# Mutational analysis of a minibinder against nucleoside diphosphate kinase

The binder covered a largely helical surface of nucleoside diphosphate kinase, where acidic side chains surrounded a small patch of leucine and glycine. The starting design, a 75-residue minibinder, met this surface with several β-strands and a loop.

Target sequence: MTDSSKDLETIERTFVAFKPDAVQRGIVGEILQRLERAGLKIVAMKMVKASNDLLHEHYSEHKGKDFFENLIDFMGDGPVIAGVLEGVKAVSVVRKLVGATEPYEAAAGTIRGDYAHVSVEHSNKKDKAVKNLIHASGNLEEAEKEIGLWFSDDEIYTYNRADKAHLM

Starting binder sequence: RRHYRIIIILREEIKPGVYLADVIVKDGERIRTIEAEIREKDLERGEVTINIDGEEIPFRLVRPGEVYRFKQIDQ

Structure prediction before any mutation:
């Protein structure tokens, strides 16, 4: 019983959502494997049809922008898989693994760079949001808000990975 | 009566120990945001009371951090 409260202060959680394109393409497992192999712990996961209220709050910082309704339409097009990942720098690590917002610009080796090739320009010509597979929280405040929006406390679990001593 | 859950995001301190805050209220599938004044002492104690539709509803802290998550007491 050493510094468990101190460990909690340095460990963070981040939110991810596998978007309808990733779900419908059947590549959730491939993407999730990349997150787990980086040592991130899954502490919540569920498949949901996101409500309109949820999506409006999730994207509330983009309200008033010309692409806002396209984001809502895209995320509401089918079920998503929402998840919470835990790790020391989980927010930054997940964003690094996901890659740049536009898949064609995303580096080889990132999720978006390896699994998609579209651009915002192409998507705008079709009047749709860019199909970029996965949402990842932008910073810790956003992550904590999004976790609370998408999950209740009893859907988030505490456990240890068997390899914890080698990861952190 | 449904069980509310709330997320409190503190904004500016409007007087010593009192913050203006956004309170995201989850009521099943319905989600809305209201504004409230939150006392630092209530956050430290882990209990707040929020007026929702004219009713004073008590909440217990579930998770502190960059935002605060609470669940309704005794429903």
């Amino acid at each position: 019983m050493t510094d468990s409260s101190k460990d909690l202060e340095t460990i963070e959680r981040t939110f991810v959502a596998f978007k309808p394109d990733a779900v419908q393409r059947g590549i959730v497992g491939e993407i999730l494997q990349r997150l787990e192999r980086a040592g991130l712990k899954i502490v919540a996961m569920k498949m949901v049809k996101a409500s309109n209220d949820l999506l409006h709050e999730h994207y509330s910082e983009h309200k008033g922008k010309d692409f806002f309704e396209n984001l809502i339409d895209f995320m509401g097009d089918g079920p998503v898989i929402a998840g919470v990942l835990e790790g020391v720098k989980a927010v930054s690590v997940v964003r690094k693994l996901v890659g740049a917002t536009e898949p064609y610009e995303a580096a080889a080796g990132t999720i978006r760079g390896d699994y998609a090739h579209v651009s915002v320009e192409h998507s705008n010509k079709k009047d749709k949001a860019v199909k970029n597979l996965i949402h990842a929280s932008g910073n810790l405040e956003e992550a904590e808000k999004e976790i609370g929006l998408w999950f209740s406390d009893d859907e988030i679990y505490t456990y240890n990975r068997a390899d914890k001593a080698h990861l952190m | 009566r449904r069980h509310y859950r709330i997320i409190i995001i503190l904004r500016e301190e409007i007087k010593p120990g009192v913050y203006l805050a956004d309170v995201i209220v989850k009521d099943g599938e319905r989600i809305r945001t209201i504004e409230a004044e939150i006392r630092e002492k209530d956050l430290e104690r882990g209990e707040v009371t929020i007026n929702i539709d004219g009713e004073e509803i008590p909440f217990r802290l579930v998770r502190p951090g960059e935002v605060y998550r609470f669940k309704q007491i005794d429903q």

Each mutant was made from the best design so far, termed the template, and compared with it. Mutated positions always belong to the binder. All structures and outcomes were computed from models of the interface, and none was measured.

## 1. V67P

V67P replaced a loop valine that lay against target E144 and K145 and hydrogen-bonded to E144 through its backbone. All told, the mutant was predicted to bind more weakly, and the template was kept. It could not be placed reliably on the target. Proline restricts the backbone and lacks an amide hydrogen, which may have suited the loop poorly in this sequence background.

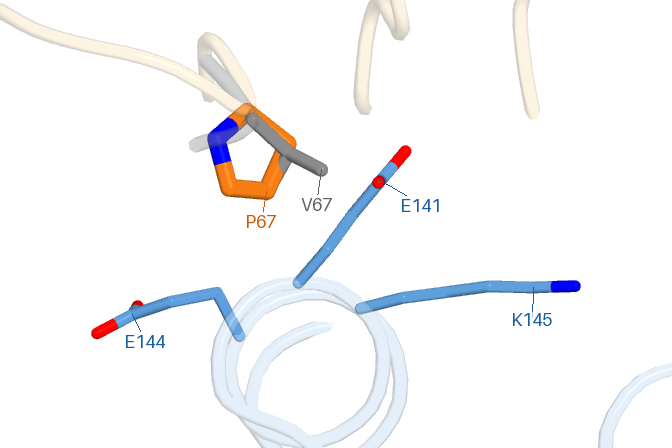
V67P near target E141, E144 and K145, with the old side chain in gray, the new one in orange and target residues in blue. Dashes in these pictures mark polar contacts in a single prediction; the text goes by what most predictions agree on, which may be fewer bonds.

## 2. I9L, E66K and R69F

This mutant combined I9L, E66K and R69F. Binder I9 had rested on target K145, while binder E66 touched target L140, E141 and E144, close to the like charge of E141. Binder R69 sat near another like charge, target R13. The mutant outperformed the template in predicted binding and replaced it.

Binder L9 only grazed target E141 and K145, K66 kept the glutamate's contacts without its charge conflict, and F69 settled against target E144 and G148. Relief of repulsion and added nonpolar contact probably helped, although the contributions could not be separated here.

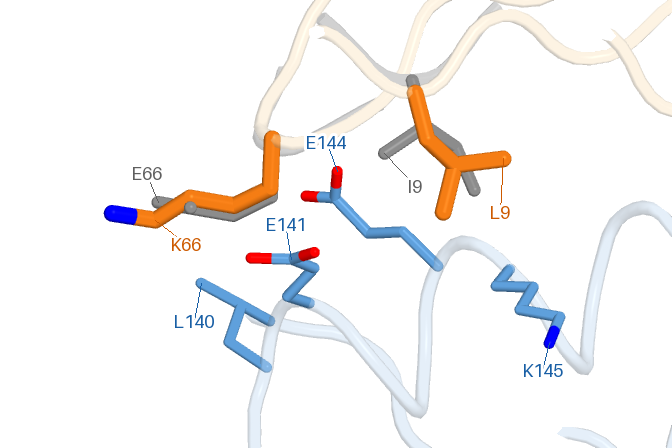
E66K and I9L with target L140, E141, E144 and K145.

## 3. I24K and I31M

I24K and I31M altered neighbouring strands. Both isoleucines had touched target E57 and L149, with the first also reaching target K145 and the second target D53 and L54. Introducing the pair greatly decreased predicted affinity, and neither was kept. No dependable binding arrangement emerged. A lysine beside target L149 and K145 could have brought both charge burial and repulsion, but the methionine may share responsibility.

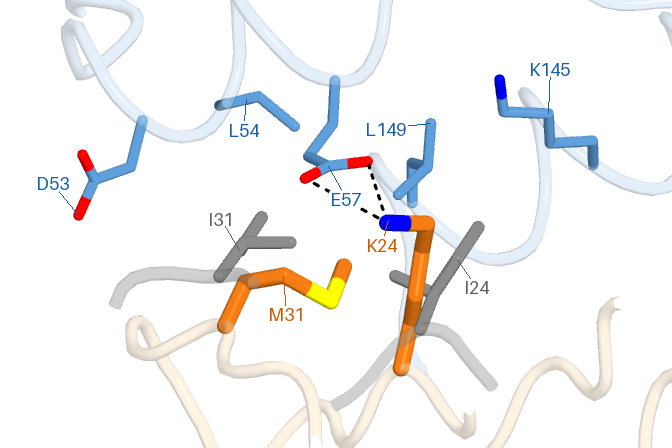
I24K and I31M with target D53, L54, E57, K145 and L149.

## 4. E44K and P64A

E44K, in the binder's helix, and P64A, in a loop, changed residues with no persistent target contact. What they produced was tighter predicted binding, and both were carried forward. Neither new residue engaged the target, so the contacts did not explain the gain. A more positive charge opposite an acidic surface, or a less constrained loop, might have contributed.

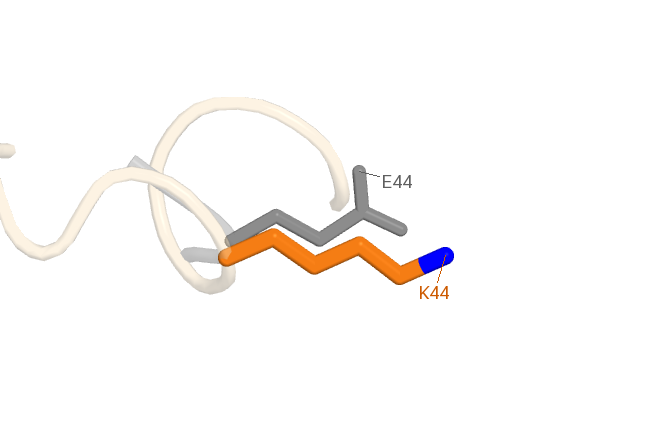
E44K, with no target residue near enough to be drawn.

## 5. R39K and K66E

R39K changed a strand residue lacking stable target contact, while K66E reverted the loop lysine that touched target L140, E141 and E144. Overall, the mutant bound more weakly in the model and was discarded. Binder E66 retained those contacts but again placed a negative charge near target E141. Binder K39 stayed uninvolved, and I31 gained contact with target L149. Renewed repulsion was the likeliest cause, though it was not tested alone.

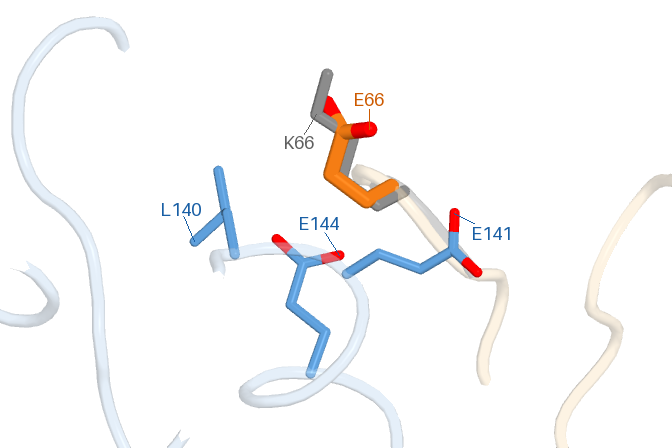
K66E with target L140, E141 and E144.

## 6. R5M

R5M replaced a first-strand arginine that only brushed target S152. The binder carrying it roughly matched the template in predicted binding and was not adopted. M5 made no lasting contact, while binder R63 gained a salt bridge to target D153. The arginine at position 5 apparently contributed little in this template, or the new bridge offset its loss.

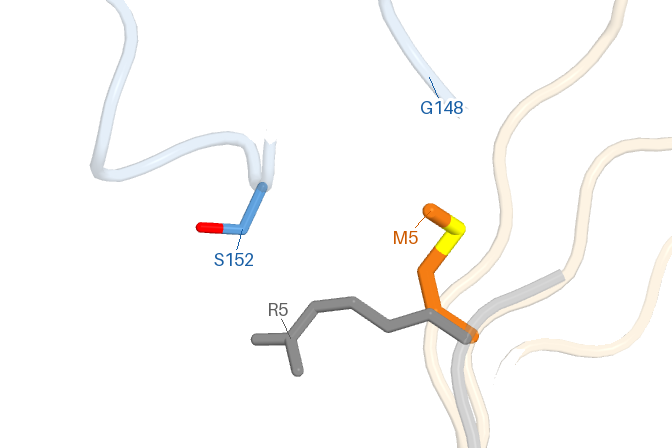
R5M with target G148 and S152.

## 7. R5Q and K66S

R5Q and K66S removed two positive charges, the arginine beside target S152 and the lysine against target L140, E141 and E144. Introducing them decreased computed affinity, so the template stood.

Binder Q5 still skimmed target S152. S66 kept the backbone hydrogen bond to target E144 but packed only against E141. Binder R63 gained a salt bridge to target D153, and binder I31 lost its packing with target D53. The shorter, uncharged serine plausibly served this acidic patch less well, although the glutamine's effect was not separated.

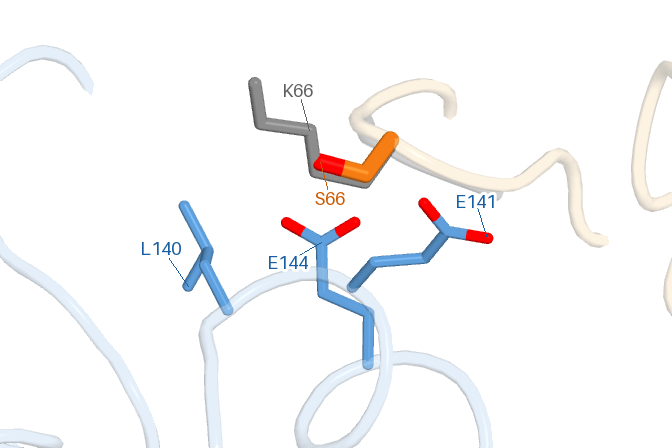
K66S with target L140, E141 and E144.

## 8. R5Y

R5Y put an aromatic ring in place of the arginine that lightly touched target S152. The result was essentially unaltered predicted binding, and arginine was retained. Like methionine, tyrosine found no consistent partner, suggesting that this position was peripheral.

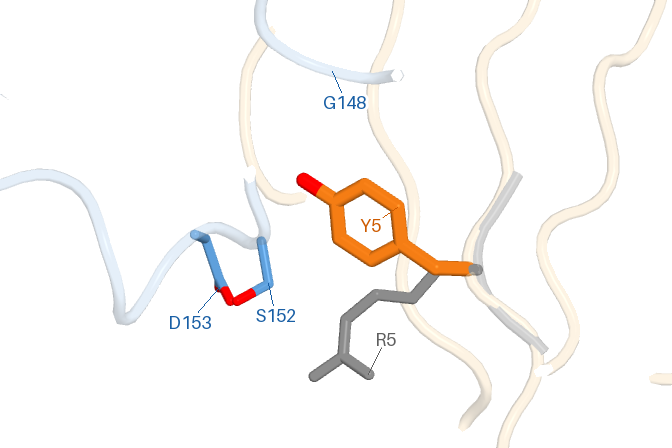
R5Y with target G148, S152 and D153.

## 9. V67K

V67K replaced the loop valine that met target E144 through packing and a backbone hydrogen bond. All told, the mutant was predicted to bind far more weakly and was set aside. Its position on the target was uncertain, leaving no contacts to interpret. Despite the nearby glutamates, the site may have needed a compact nonpolar residue more than a positive charge.

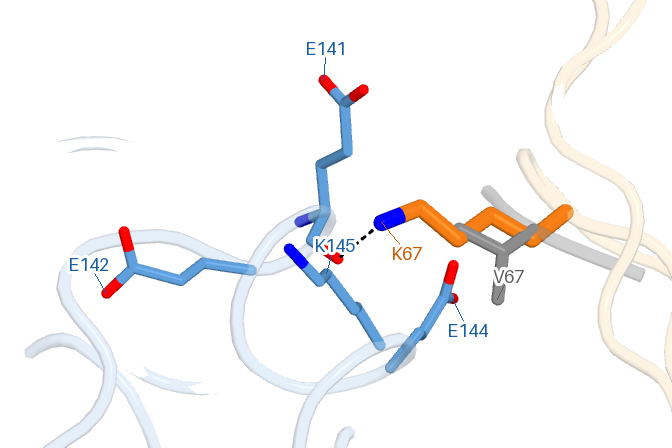
V67K with target E141, E142, E144 and K145.

## 10. V67P

V67P was now made in a template bearing I9L, E44K, P64A, E66K and R69F, where the valine still touched and hydrogen-bonded to target E144. This binder surpassed the template in modelled binding and succeeded it.

P67 lost the hydrogen bond but lay against target E144 and I147. Binder L9 gained packing with target E144, and binder K26 and R63 gained hydrogen bonds to the target backbone at F151 and D153, respectively. Binder I7, I24 and K66 lost contact with target L149, K145 and L140, in that order. Because the same mutation had been unfavorable in the starting design, the intervening changes probably allowed an adjusted fit that accommodated proline.

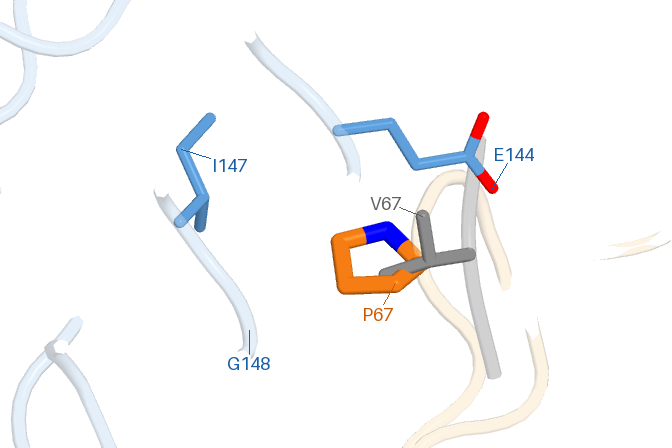
V67P with target E144, I147 and G148, the two binders superimposed.

## 11. I7V

I7V trimmed one carbon from the first-strand residue resting on target G148. Introducing it increased predicted affinity, and the mutant became the template. V7 touched the same glycine, so the contacts gave no clear explanation. Glycine leaves the helix backbone exposed, and a smaller side chain may have fitted against it more easily.

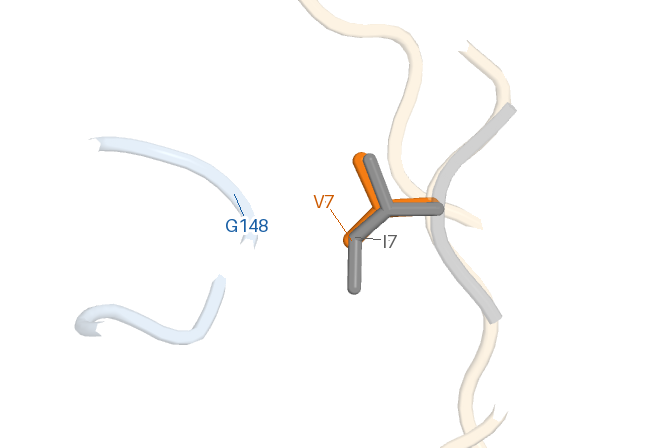
I7V with target G148.

## 12. I24A

I24A truncated the second-strand isoleucine that leaned on target L149. What it produced was much weaker predicted binding, and it was rejected. Alanine scarcely reached the leucine, implying that this position needed enough hydrophobic bulk to cover it.

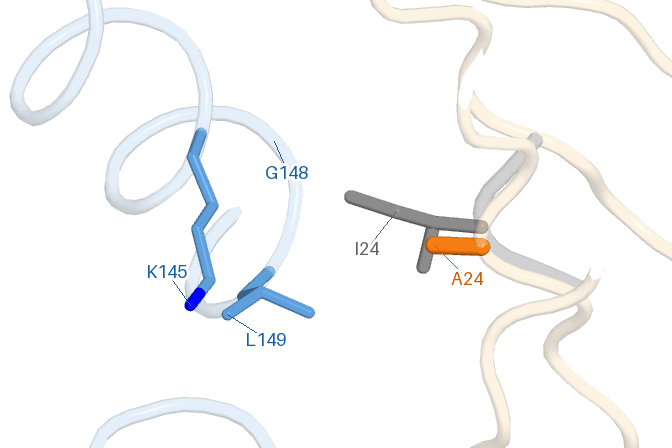
I24A with target K145, G148 and L149.

## 13. I31S

I31S replaced the third-strand isoleucine that packed against target L54 and formed a backbone hydrogen bond to target D53. Overall, the mutant bound far more weakly in the model, so isoleucine stayed. Serine made only glancing contacts with target D53, L54, E57 and L149, and the hydrogen bond disappeared. The nonpolar side chain had probably also held the strand in position for that bond.

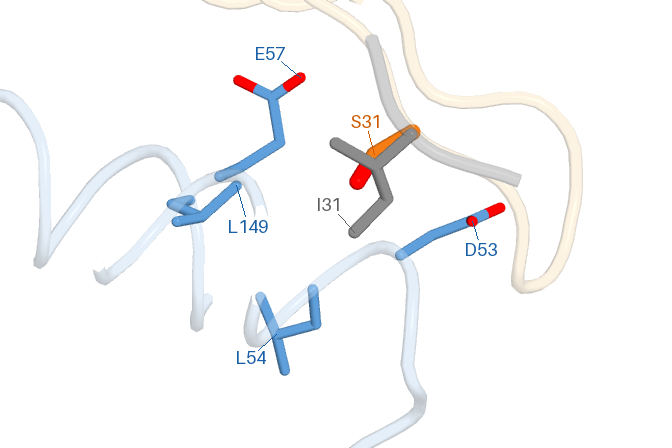
I31S with target D53, L54, E57 and L149.

## 14. F69R

F69R restored the original arginine on the sixth strand, where phenylalanine now covered target G148, S152, D153 and I156. The reverted binder fell far short of the template in predicted binding and was dropped.

R69 touched target S152 and D153 and hydrogen-bonded to the backbone of F151, but no longer covered G148 or I156. Binder R5 lost a salt bridge it had acquired with target D153, and binder K26 and R63 lost their bonds to the target backbone at F151 and I156. This single reversion isolated the value of phenylalanine, whose flat ring seemed to support the surrounding polar contacts as well.

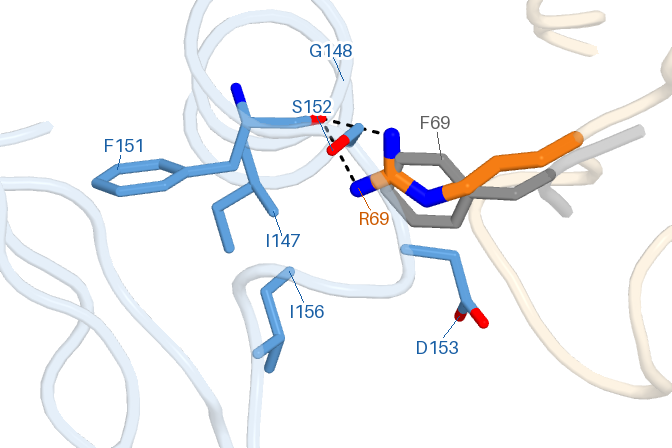
F69R with target I147, G148, F151, S152, D153 and I156.

## 15. K26T and I31H

K26T was paired with I31H. The second-strand lysine had lain along target L149 and hydrogen-bonded to the backbone of G148, L149 and F151, while the isoleucine engaged target D53 and L54. Introducing both sharply decreased computed affinity, and the template was unchanged.

T26 had no stable contact, and H31 touched target L54 and L149 without the bond to D53. Threonine was presumably too short to reach the carbonyls at the end of the target helix, although either mutation could have been costly.

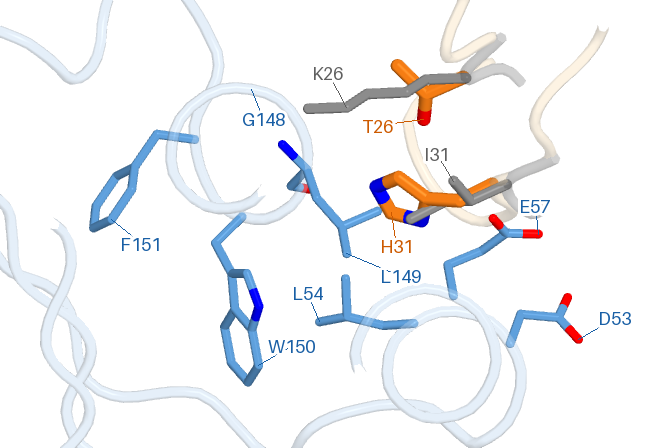
K26T and I31H with target D53, L54, G148, L149 and F151.

## 16. I31Y and F69I

I31Y enlarged the residue at target D53 and L54, and F69I removed the ring spanning target G148, S152, D153 and I156. Together they produced far weaker predicted binding and were not kept. The model gave no trustworthy placement. Tyrosine may have been too bulky or isoleucine too small, suggesting that hydrophobic character alone was insufficient.

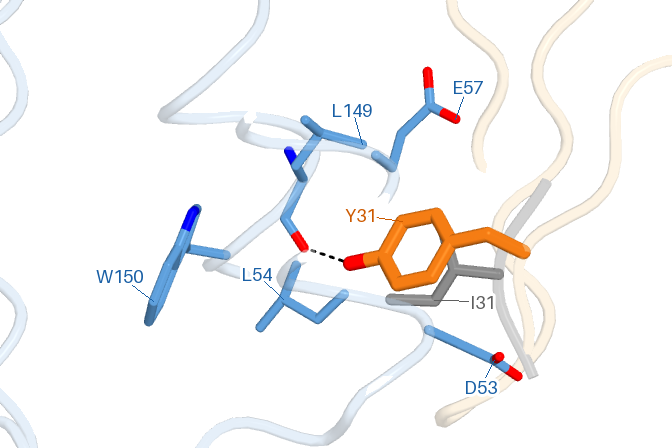
I31Y with target D53, L54, E57, L149 and W150.

## 17. R63F and F69P

R63F and F69P were combined. The fifth-strand arginine, though near target R13, had touched target I156 and hydrogen-bonded to the backbone there and at D153. The phenylalanine had covered target G148, S152, D153 and I156. All told, the mutant was predicted to bind much more weakly and was discarded. Its orientation could not be established. Lost hydrogen bonds, lost ring packing and a proline within a strand were all plausible causes.

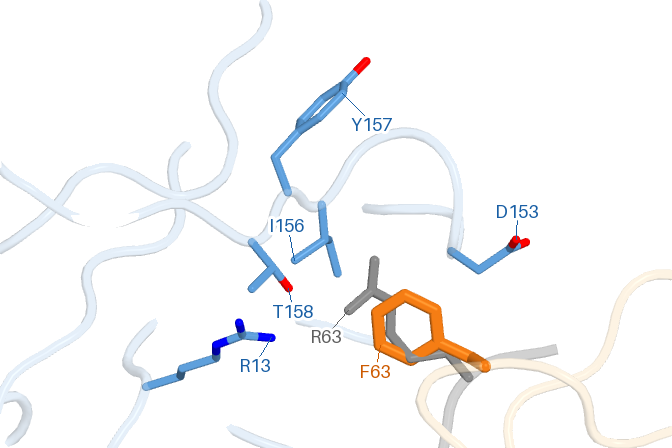
R63F with target R13, D153, I156, Y157 and T158, the two binders superimposed.

## 18. R30K, P67M and K71H

R30K, P67M and K71H changed residues that, respectively, formed a salt bridge with target D53, rested on target I147 and grazed target D153. The binder carrying them underperformed the template in predicted binding and was not adopted.

K30 kept only faint contact with target D53, M67 touched target E144 and I147, and H71 hydrogen-bonded to target D153. Binder E29 gained a backbone hydrogen bond to target S51, but binder R5 lost its salt bridge and F69 withdrew from target G148 and I156. The losses apparently outweighed the gains, though no single mutation could be blamed.

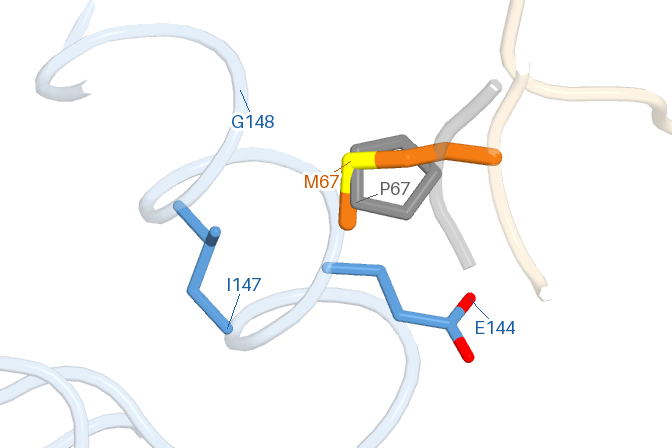
P67M with target E144, I147 and G148.

## The final design and the preferences of the target

The best design was mutant 11, which carried I7V, I9L, E44K, P64A, E66K, V67P and R69F. It was predicted to bind far better than the starting design, through a confidently modelled interface.

Final binder sequence: RRHYRIVILLREEIKPGVYLADVIVKDGERIRTIEAEIREKDLKRGEVTINIDGEEIPFRLVRAGKPYFFKQIDQ

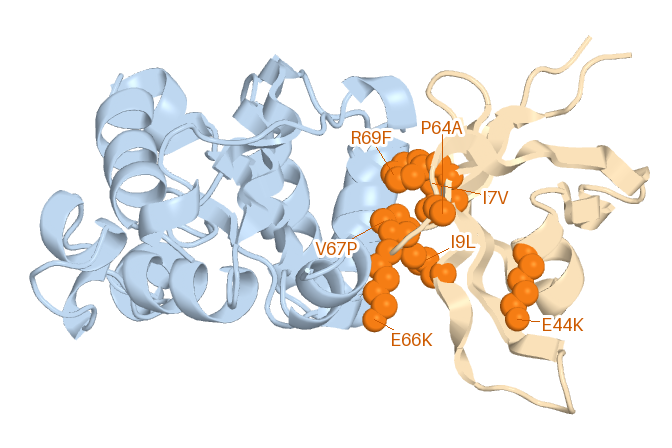
The final complex, with the target in pale blue, the binder in pale orange and side chains that differ from the start as orange spheres.

The predictions favored closely sized nonpolar residues at the centre of the interface. These were binder I24 on target L149, I31 on target L54, the smaller V7 on target G148, and the F69 ring between target G148 and I156. Binder position 67 appeared to suit a compact nonpolar residue, with proline preferred only after other mutations were in place.

Around this centre, the favored design used long, basic side chains. Binder K26 and R63 reached the target backbone, R30 paired with target D53, and K66 lay against target E144, although none of these was mutated alone. Binder position 5 tolerated both single substitutions tried.

The predictions disfavored small residues at binder positions 24 and 31 and, less certainly, an acid at 66. They also disfavored lysine at 67 and arginine at 69. Even on this acidic surface, positive charge appeared useful only where it did not displace nonpolar packing.